# Mutating a minibinder against a type III secretion chaperone

The target is a type III secretion system chaperone from *Methylobacterium*.

Target sequence: MERVLEEIMSQIGPMDDDIQTVLRMTDGRWIVRFGEIDVEVEHDPATNRLMFSTLIAPVPPGRAAEVLEALLLYAMAWRETGGVRMALNGPGGAVVQMADVFAPDADARTVVTVARNLAGRVPFWHDFLVAQSQAAGAPQAGAPGSFAFETMIRG

Starting binder sequence: SLFVRISGPEALEVNRKSLRAALDYSEEGLEEAYVAAISEDGSIVWIKLPEDSEEAIEDLRRAVELLEAGSPEAEEAVQEFLDKYGELIAVRR

The predicted pose of the binder on its target:
């Protein structure tokens, strides 16, 4: 199991000019660094899939509803995302980008292709989150707490 | 360029960002790192760190800090680090 992934991951460094290093972590994760962007690869034995993830950035305070809506709409567009999906890495956490493949179908080229695709998409999502953070300083239309108004009235 | 020799007379060009990446992850439990070093035959260097290798992490930190500072001692520090922990793996194009 770990030996199959080790065999694959030991081959990928020379396969892409942007891979700077491949790291094996004691917790079973592998890290592929493309320039300044890290892609995590991990085998899930329960599903026998290779799980790929890339950390993007924290959700900007004050813009969580808008960011999360966009991520959910992206998930619905699965026909257009090439198997890429977005998630949070925990409560109040960061936006992560994920993909997966069935491990028996994976080879070194597949791993490089999926990992590079995730790394290539990071600037788009990062720019999106930065734009949301800048918008968080803008005055909102309407009254403060208008969506909480019904709750206060019941009191 | 920074050149080193591992297990032989051949000079290898070390990718300093590969060493930085290994250091960045060293506190999270790094087991192995494939550090890019290029020779005439395309060799790649593996670094294998024991789970409780505080000495190896400190040696790596020293080498990376000297390298990034542009210190005249950097080449020797990187060479000593890779002599202790590095293993050459032949990779064909």
């Amino acid at each position: 199991m770990e030996r199959v992934l080790e065999e694959i991951m030991s081959q990928i460094g020379p396969m892409d000019d942007d891979i700077q290093t491949v790291l094996r972590m004691t917790d079973g994760r592998w890290i592929v660094r493309f320039g300044e962007i890290d892609v995590e690869v991990e085998h899930d034995p329960a599903t026998n899939r290779l799980m790929f993830s890339t950390l993007i950035a924290p959700v900007p305070p004050g813009r969580a509803a808008e960011v999360l809506e966009a991520l959910l709409l992206y998930a619905m567009a699965w026909r257009e995302t090439g198997g890429v999906r977005m998630a949070l890495n925990g409560p109040g956490g960061a936006v992560v980008q994920m993909a997966d493949v069935f491990a028996p179908d994976a080879d070194a080229r597949t791993v490089v292709t999926v990992a590079r695709n995730l790394a290539g998409r990071v600037p788009f999502w990062h720019d999106f989150l930065v734009a949301q953070s800048q918008a968080a300083g803008a005055p909102q239309a309407g009254a403060p707490g208008s969506f909480a108004f019904e709750t206060m009235i019941r009191g | 360029s920074l050149f080193v020799r591992i297990s032989g007379p051949e000079a290898l060009e070390v990718n300093r960002k590969s060493l930085r990446a290994a250091l960045d992850y060293s506190e999270e439990g790094l087991e192995e790192a494939y550090v890019a070093a290029i020779s005439e035959d395309g060799s790649i260097v593996w670094i294998k760190l024991p789970e409780d290798s505080e000495e190896a992490i400190e040696d790596l930190r020293r080498a990376v800090e000297l390298l990034e500072a542009g210190s005249p001692e950097a080449e020797e520090a990187v060479q000593e680090f890779l002599d202790k922990y590095g293993e050459l793996i032949a990779v064909r194009r």

All structures and outcomes described here are computed predictions, untested by experiment.

## 1. S18T

The binder's S18, in its first helix, hydrogen-bonds to the backbone of target Q20. If the binder is given S18T, it is predicted to bind far less strongly, so the starting design stays.

The mutant has no reliable bound structure. Threonine keeps the hydroxyl, so the likely difficulty is fitting its extra methyl group against the target's strand.

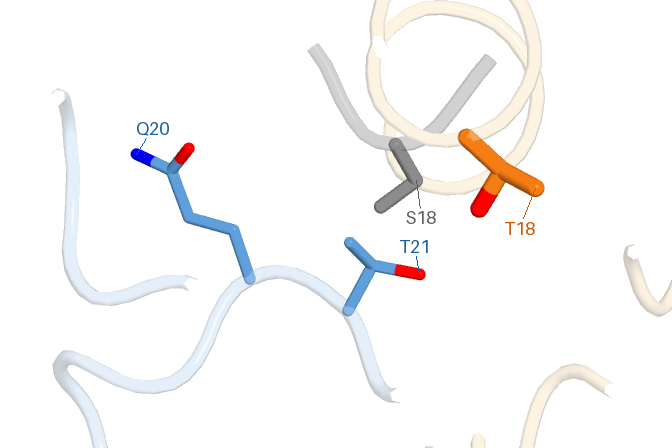
S18T beside target Q20 and T21, with the old side chain gray, the new one orange and target residues blue. Throughout, dashed lines are the polar contacts of just the one model drawn; the text follows the consensus of the predictions, so the two can differ.

## 2. W46L

W46, in the binder's second strand, only grazes target V22. With W46L, the binder may well bind far less avidly, according to the prediction.

No dependable placement on the target emerges. So light a contact does not explain the loss, though the large ring may support the binder's own fold.

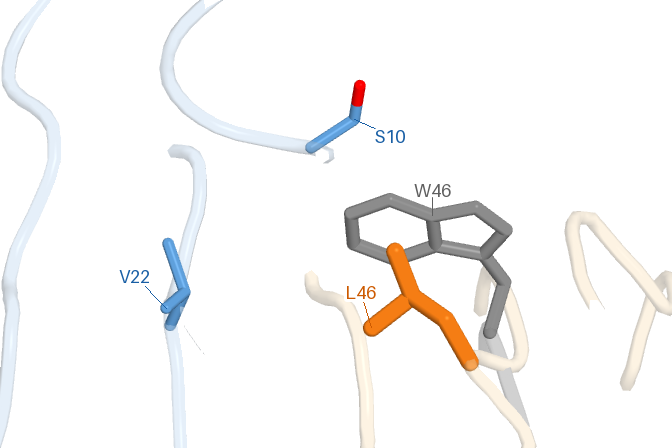
W46L, laid onto the earlier design's pose, with target S10 and V22.

## 3. Y25E

Y25, in the binder's first helix, rests against target L23, M25, I31 and D38 and hydrogen-bonds to D38. The affinity forecast for Y25E is a steep decline from the best design so far.

The modelled complex becomes uncertain. Glutamate probably fails to cover the hydrophobic patch, and it would bring a negative charge toward target D38.

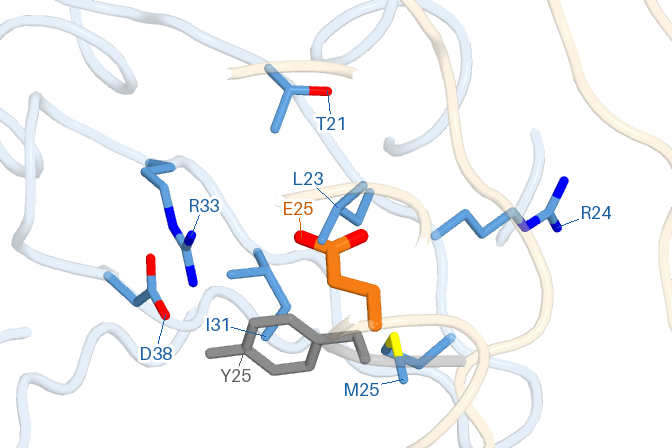
Y25E, laid onto the earlier design's pose, with target residues including L23, M25, I31 and D38.

## 4. S18G

This mutation removes the binder side chain that bonds to the backbone of target Q20. In the event of S18G, predicted affinity stays about the same, and serine is retained.

G18 only brushes target Q20 and T21. However, binder A36 gains packing and a backbone hydrogen bond with Q20, and binder I44 meets target D17. These contacts may compensate; taken with S18T, the result suggests that small size matters more here than the hydroxyl.

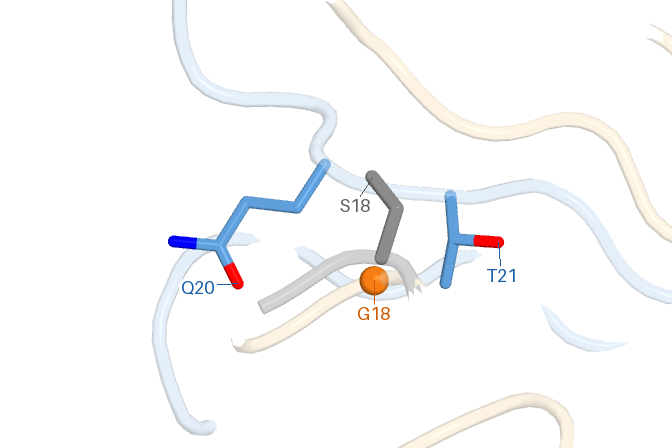
S18G with target Q20 and T21.

## 5. E31Q

E31, in the binder's first strand, lies against target R24 and T26, making a backbone hydrogen bond and a salt bridge with R24. If the binder carries E31Q, it is expected to bind more strongly, and this mutant becomes the best design so far.

Q31 keeps the packing and backbone bond without the salt bridge. Elsewhere, binder R92 bonds to the backbone of target P14, while binder V91 loses its packing there. The charge appears dispensable, perhaps because neighboring binder E32 also pairs with R24.

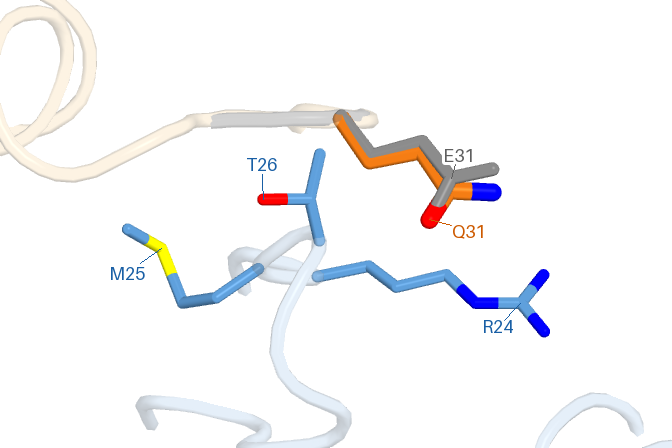
E31Q with target R24, M25 and T26.

## 6. K17L and E28F

In the binder's first helix, K17 leans on target Q20 and E28 forms a salt bridge with target R29. With K17L and E28F, the modelled binder may well hold the target less avidly.

L17 still meets Q20, while F28 gives up the salt bridge and only skims target M25. Binder W46 gains a hydrogen bond to the backbone of target G13. The lost charge pair is a plausible cause, but neither mutation is tested alone.

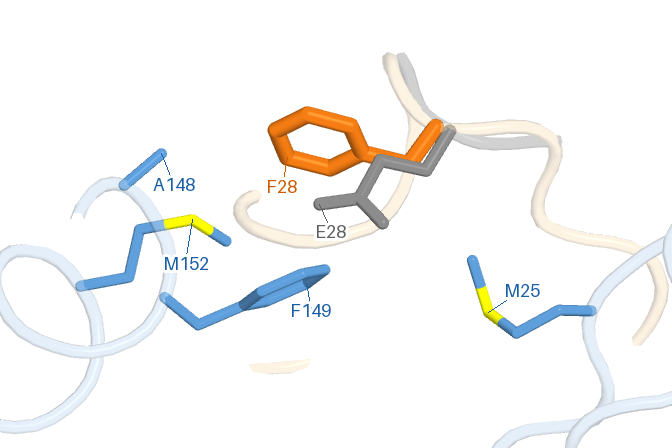
E28F, with the old binder laid onto the new pose, beside target M25, A148, F149 and M152.

## 7. G29K

G29, in the loop after the binder's first helix, hydrogen-bonds through its backbone to target T26. The computed verdict on G29K is a large drop in affinity.

The mutant finds no convincing pose. Glycine allows backbone angles that other residues resist, and this turn probably needs them to meet T26.

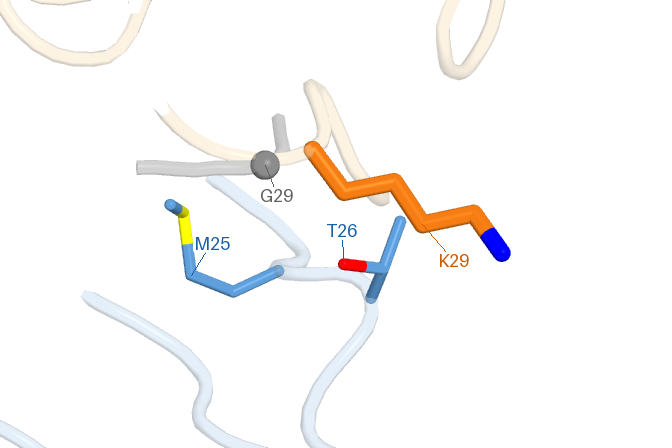
G29K, laid onto the earlier design's pose, with target M25 and T26.

## 8. L30A

L30, in the same binder loop, sits against target L23. In the event of L30A, affinity is predicted to fall sharply.

A30 contacts target M25 instead, and binder A33 meets L23. The salt bridge from binder E28 to target R29 disappears, as does the bond from binder R92 to target P14. Leucine's bulk seems to hold the wider interface in register.

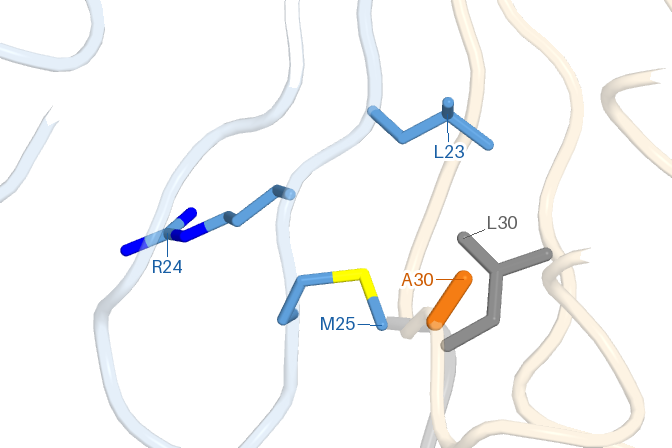
L30A with target L23, R24 and M25.

## 9. N15R and V35T

N15, in the binder's first helix, lightly touches target Q20, and V35, in its first strand, grazes target T21. If the binder takes both N15R and V35T, it is predicted to bind less strongly.

R15 makes no lasting target contact, T35 brushes Q20 and T21, and binder Y34 loses its packing with target W30. Either a bulky arginine or a more polar strand could disturb the fit; their effects cannot be separated.

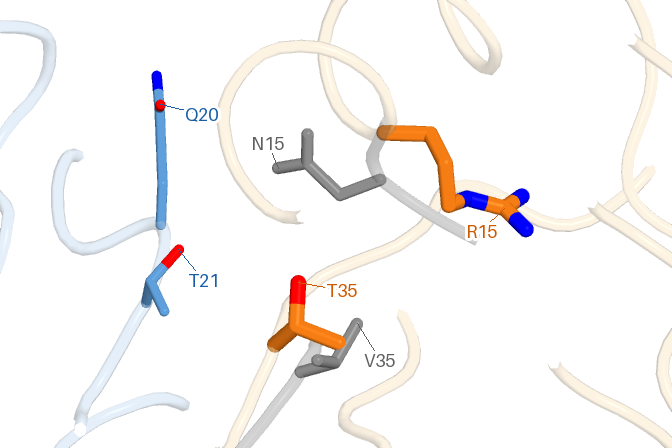
V35T and N15R with target Q20 and T21.

## 10. Y25W and A33M

Binder Y25 covers target L23, M25 and I31 and bonds to D38, while A33, in the binder's first strand, just reaches target V22 and L23. With Y25W and A33M, binding is expected to be far less avid.

No trustworthy complex results. Both mutations add bulk near target L23, and tryptophan lacks the hydroxyl suited to D38, so crowding or the missing bond could be responsible.

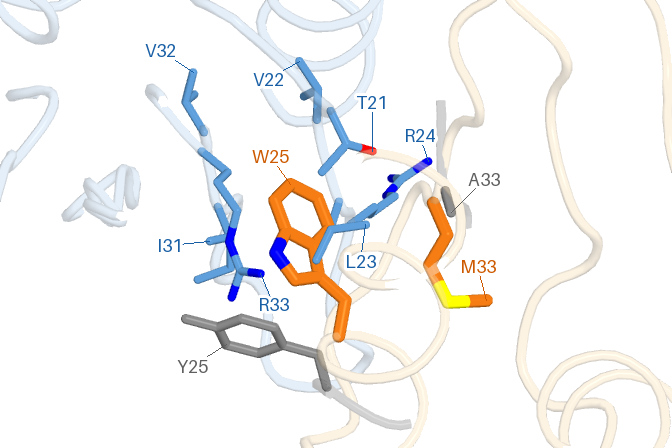
Y25W and A33M, laid onto the earlier design's pose, with target residues including V22, L23 and I31.

## 11. R92Q

R92, in the binder's third strand, rests on target P14 and hydrogen-bonds to its backbone. The affinity forecast for R92Q is a decline from the best design so far.

Q92 has no persistent target contact, although binder A36 gains packing with target Q20. Glutamine can donate hydrogen bonds but is probably too short to do so here.

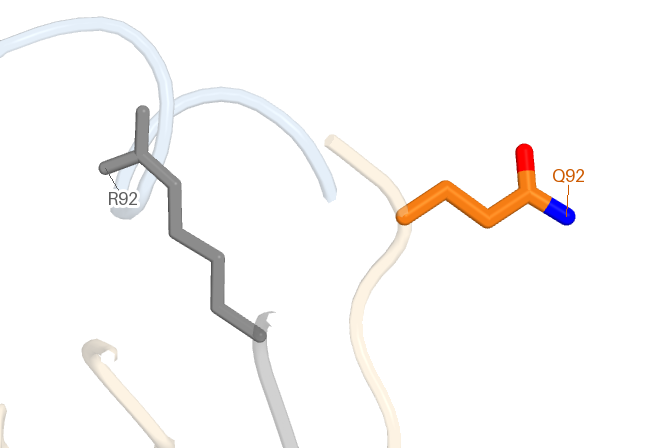
R92Q, with the old binder laid onto the new pose and no target residue near enough to draw.

## 12. K17N

Binder K17 lies against target Q20. In the event of K17N, computed affinity decreases greatly.

N17 scarcely reaches Q20. Binder Y34 loses its packing with target V22 and W30, and binder R92 its bond to target P14. Asparagine is short and a poor helix former, which may loosen the seating of the whole binder.

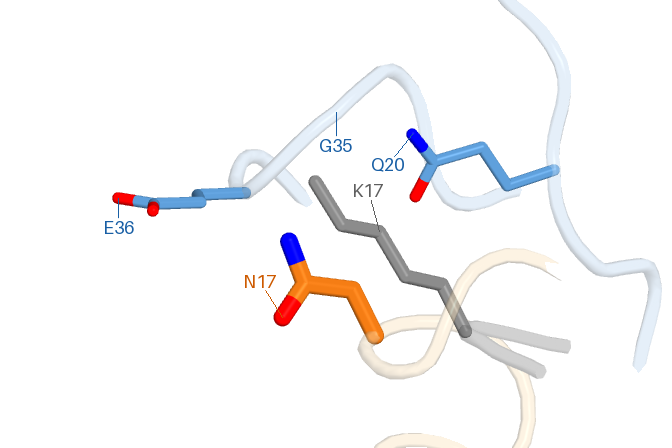
K17N with target Q20, G35 and E36.

## 13. A22W

A22, in the binder's first helix, makes glancing contact with target L23. If the binder is given A22W, it is predicted to bind far less strongly.

Despite its size, W22 only skims target T21 and L23. The contacts do not explain the loss, though the ring may be hard to accommodate where the helix meets the target's strand.

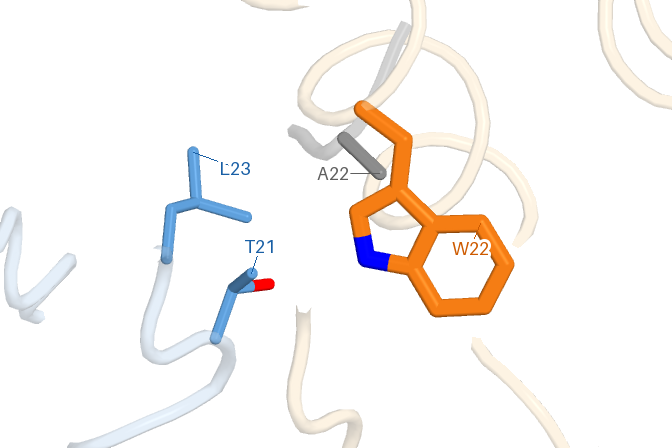
A22W with target T21 and L23.

## 14. L30F and Y34W

Binder L30 contacts target L23, and Y34, in the binder's first strand, nestles against target S10, V22 and W30 while pairing backbones with V22. With L30F and Y34W, the modelled binder may well bind much less avidly.

Its position on the target becomes uncertain. Either larger side chain might overfill a site that the original already fits.

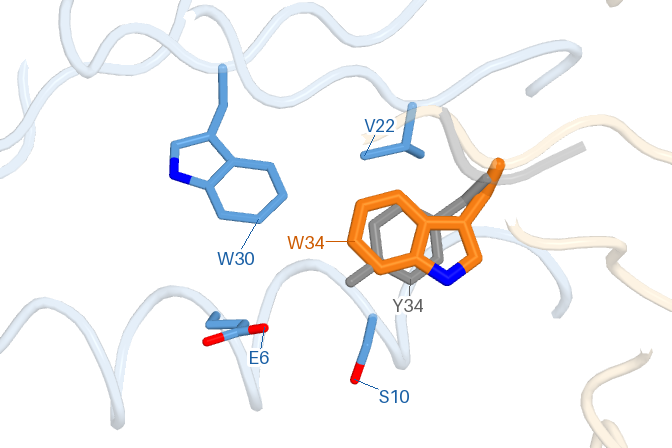
Y34W with target E6, S10, V22 and W30.

## 15. N15A

Binder N15 has only marginal contact with target Q20. The computed verdict on N15A is a large gain in affinity, and it joins E31Q in the best design so far.

A15 has no stable contact with the target, but the backbone of binder S18 gains a hydrogen bond to target T21. The benefit is probably indirect: alanine is small and favors helices, so it may steady the first helix and let it settle closer.

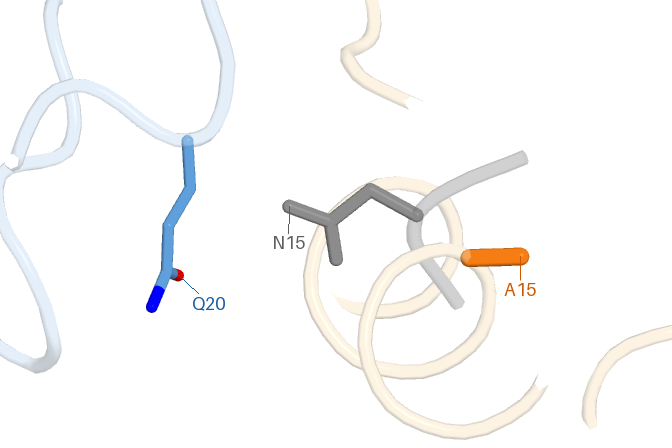
N15A with target Q20.

## 16. A36R and F81L

A36, in the binder's first strand, pairs backbones with target Q20, while F81, in its third helix, has no regular target contact. In the event of A36R and F81L, predicted affinity increases, and both are carried forward.

R36 now hydrogen-bonds to the backbone of target D17 and I19, and L81 remains out of steady contact. Arginine's reach and positive charge plausibly suit this acidic loop, but F81L could contribute through the fold, so the gain belongs to the pair.

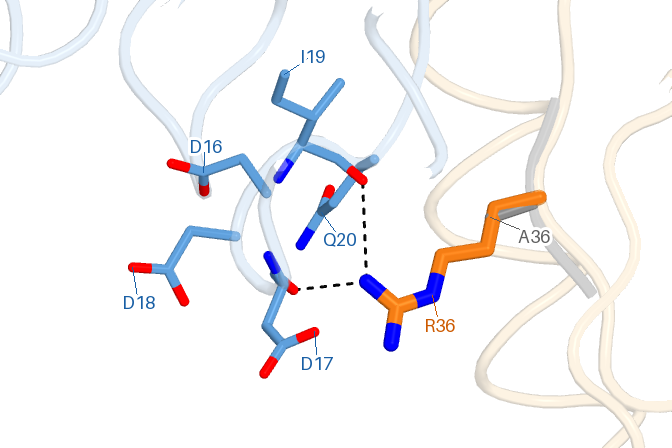
A36R with target D16, D17, D18, I19 and Q20.

## 17. K17L and A33L

Binder K17 leans on target Q20, and binder A33 grazes target V22 and L23. If the binder takes K17L and A33L, it is expected to bind less strongly, so neither is kept.

L17 maintains the Q20 contact, and L33 only brushes target T21, V22 and L23. Binder Y34 gains a backbone bond to T21, but binder S18 loses its bonding to T21, and binder R36 its bond to target I19. Extra bulk at position 33 may shift the strand, although K17L, also present in mutant 6, could be at fault.

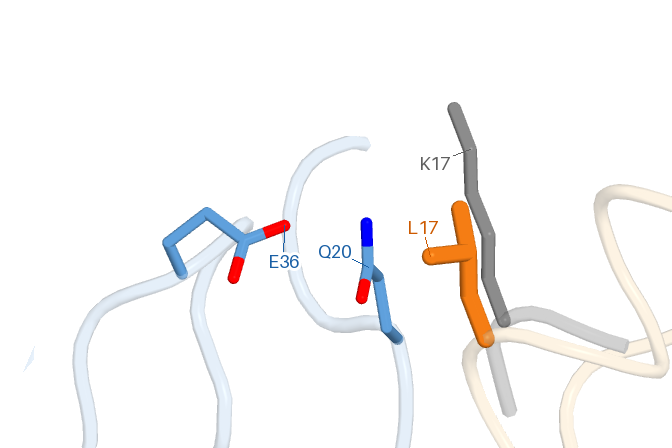
K17L with target Q20 and E36.

## The resulting design

The best design overall is mutant 16, carrying N15A, E31Q, A36R and F81L. It is predicted to bind far better than the starting binder, with a confidently modelled interface.

Final binder sequence: SLFVRISGPEALEVARKSLRAALDYSEEGLQEAYVRAISEDGSIVWIKLPEDSEEAIEDLRRAVELLEAGSPEAEEAVQELLDKYGELIAVRR

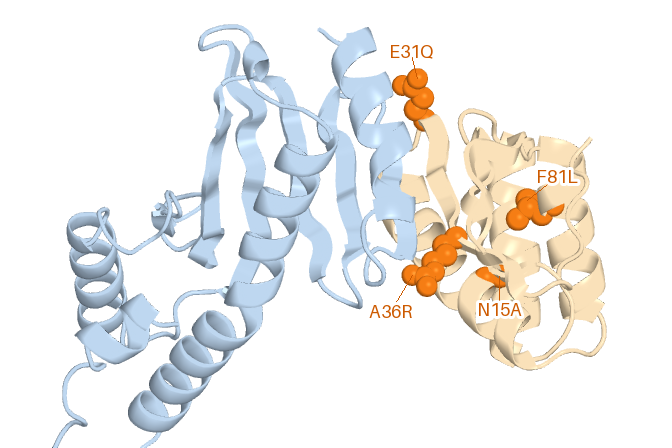
The final complex, with the target pale blue, the binder pale orange and side chains that differ from the start as orange spheres.

## What this target wants from a binder

The predictions favor a binder that runs its backbone along the target's exposed strand and adjoining loop: binder G29 bonds to target T26, binder Q31 and E32 to target R24, and binder Y34 to target V22. Glycine suits the turn, and neutral glutamine is preferred to glutamate at position 31.

They also favor closely fitted hydrophobic groups. Binder Y25 covers target L23, M25 and I31 while bonding to D38, binder L30 meets target L23, and binder Y34 lies against target S10, V22 and W30. Binder W46, marginal at first, finally rests on target G13, P14 and I19 through T21.

At the edges, the favored design pairs binder D24 and E28 with target R33 and R29, respectively, and keeps the long binder K17 against target Q20. Arginines appear to suit the region of the acidic loop: binder R36 bonds to the backbone of target D17 and I19, while binder R92 bonds to target P14 and forms a salt bridge with D17.

Small residues are favored at binder positions 15 (alanine), 18 (serine or glycine), 22 (alanine) and, less certainly, 33. The predictions argue against branching at 18, a large ring at 22, an acid at 25, lysine at 29, and shorter side chains at 17, 30, 46 or 92. Larger aromatics at 25, 30 and 34 also look unfavorable, although that evidence comes only from paired mutations.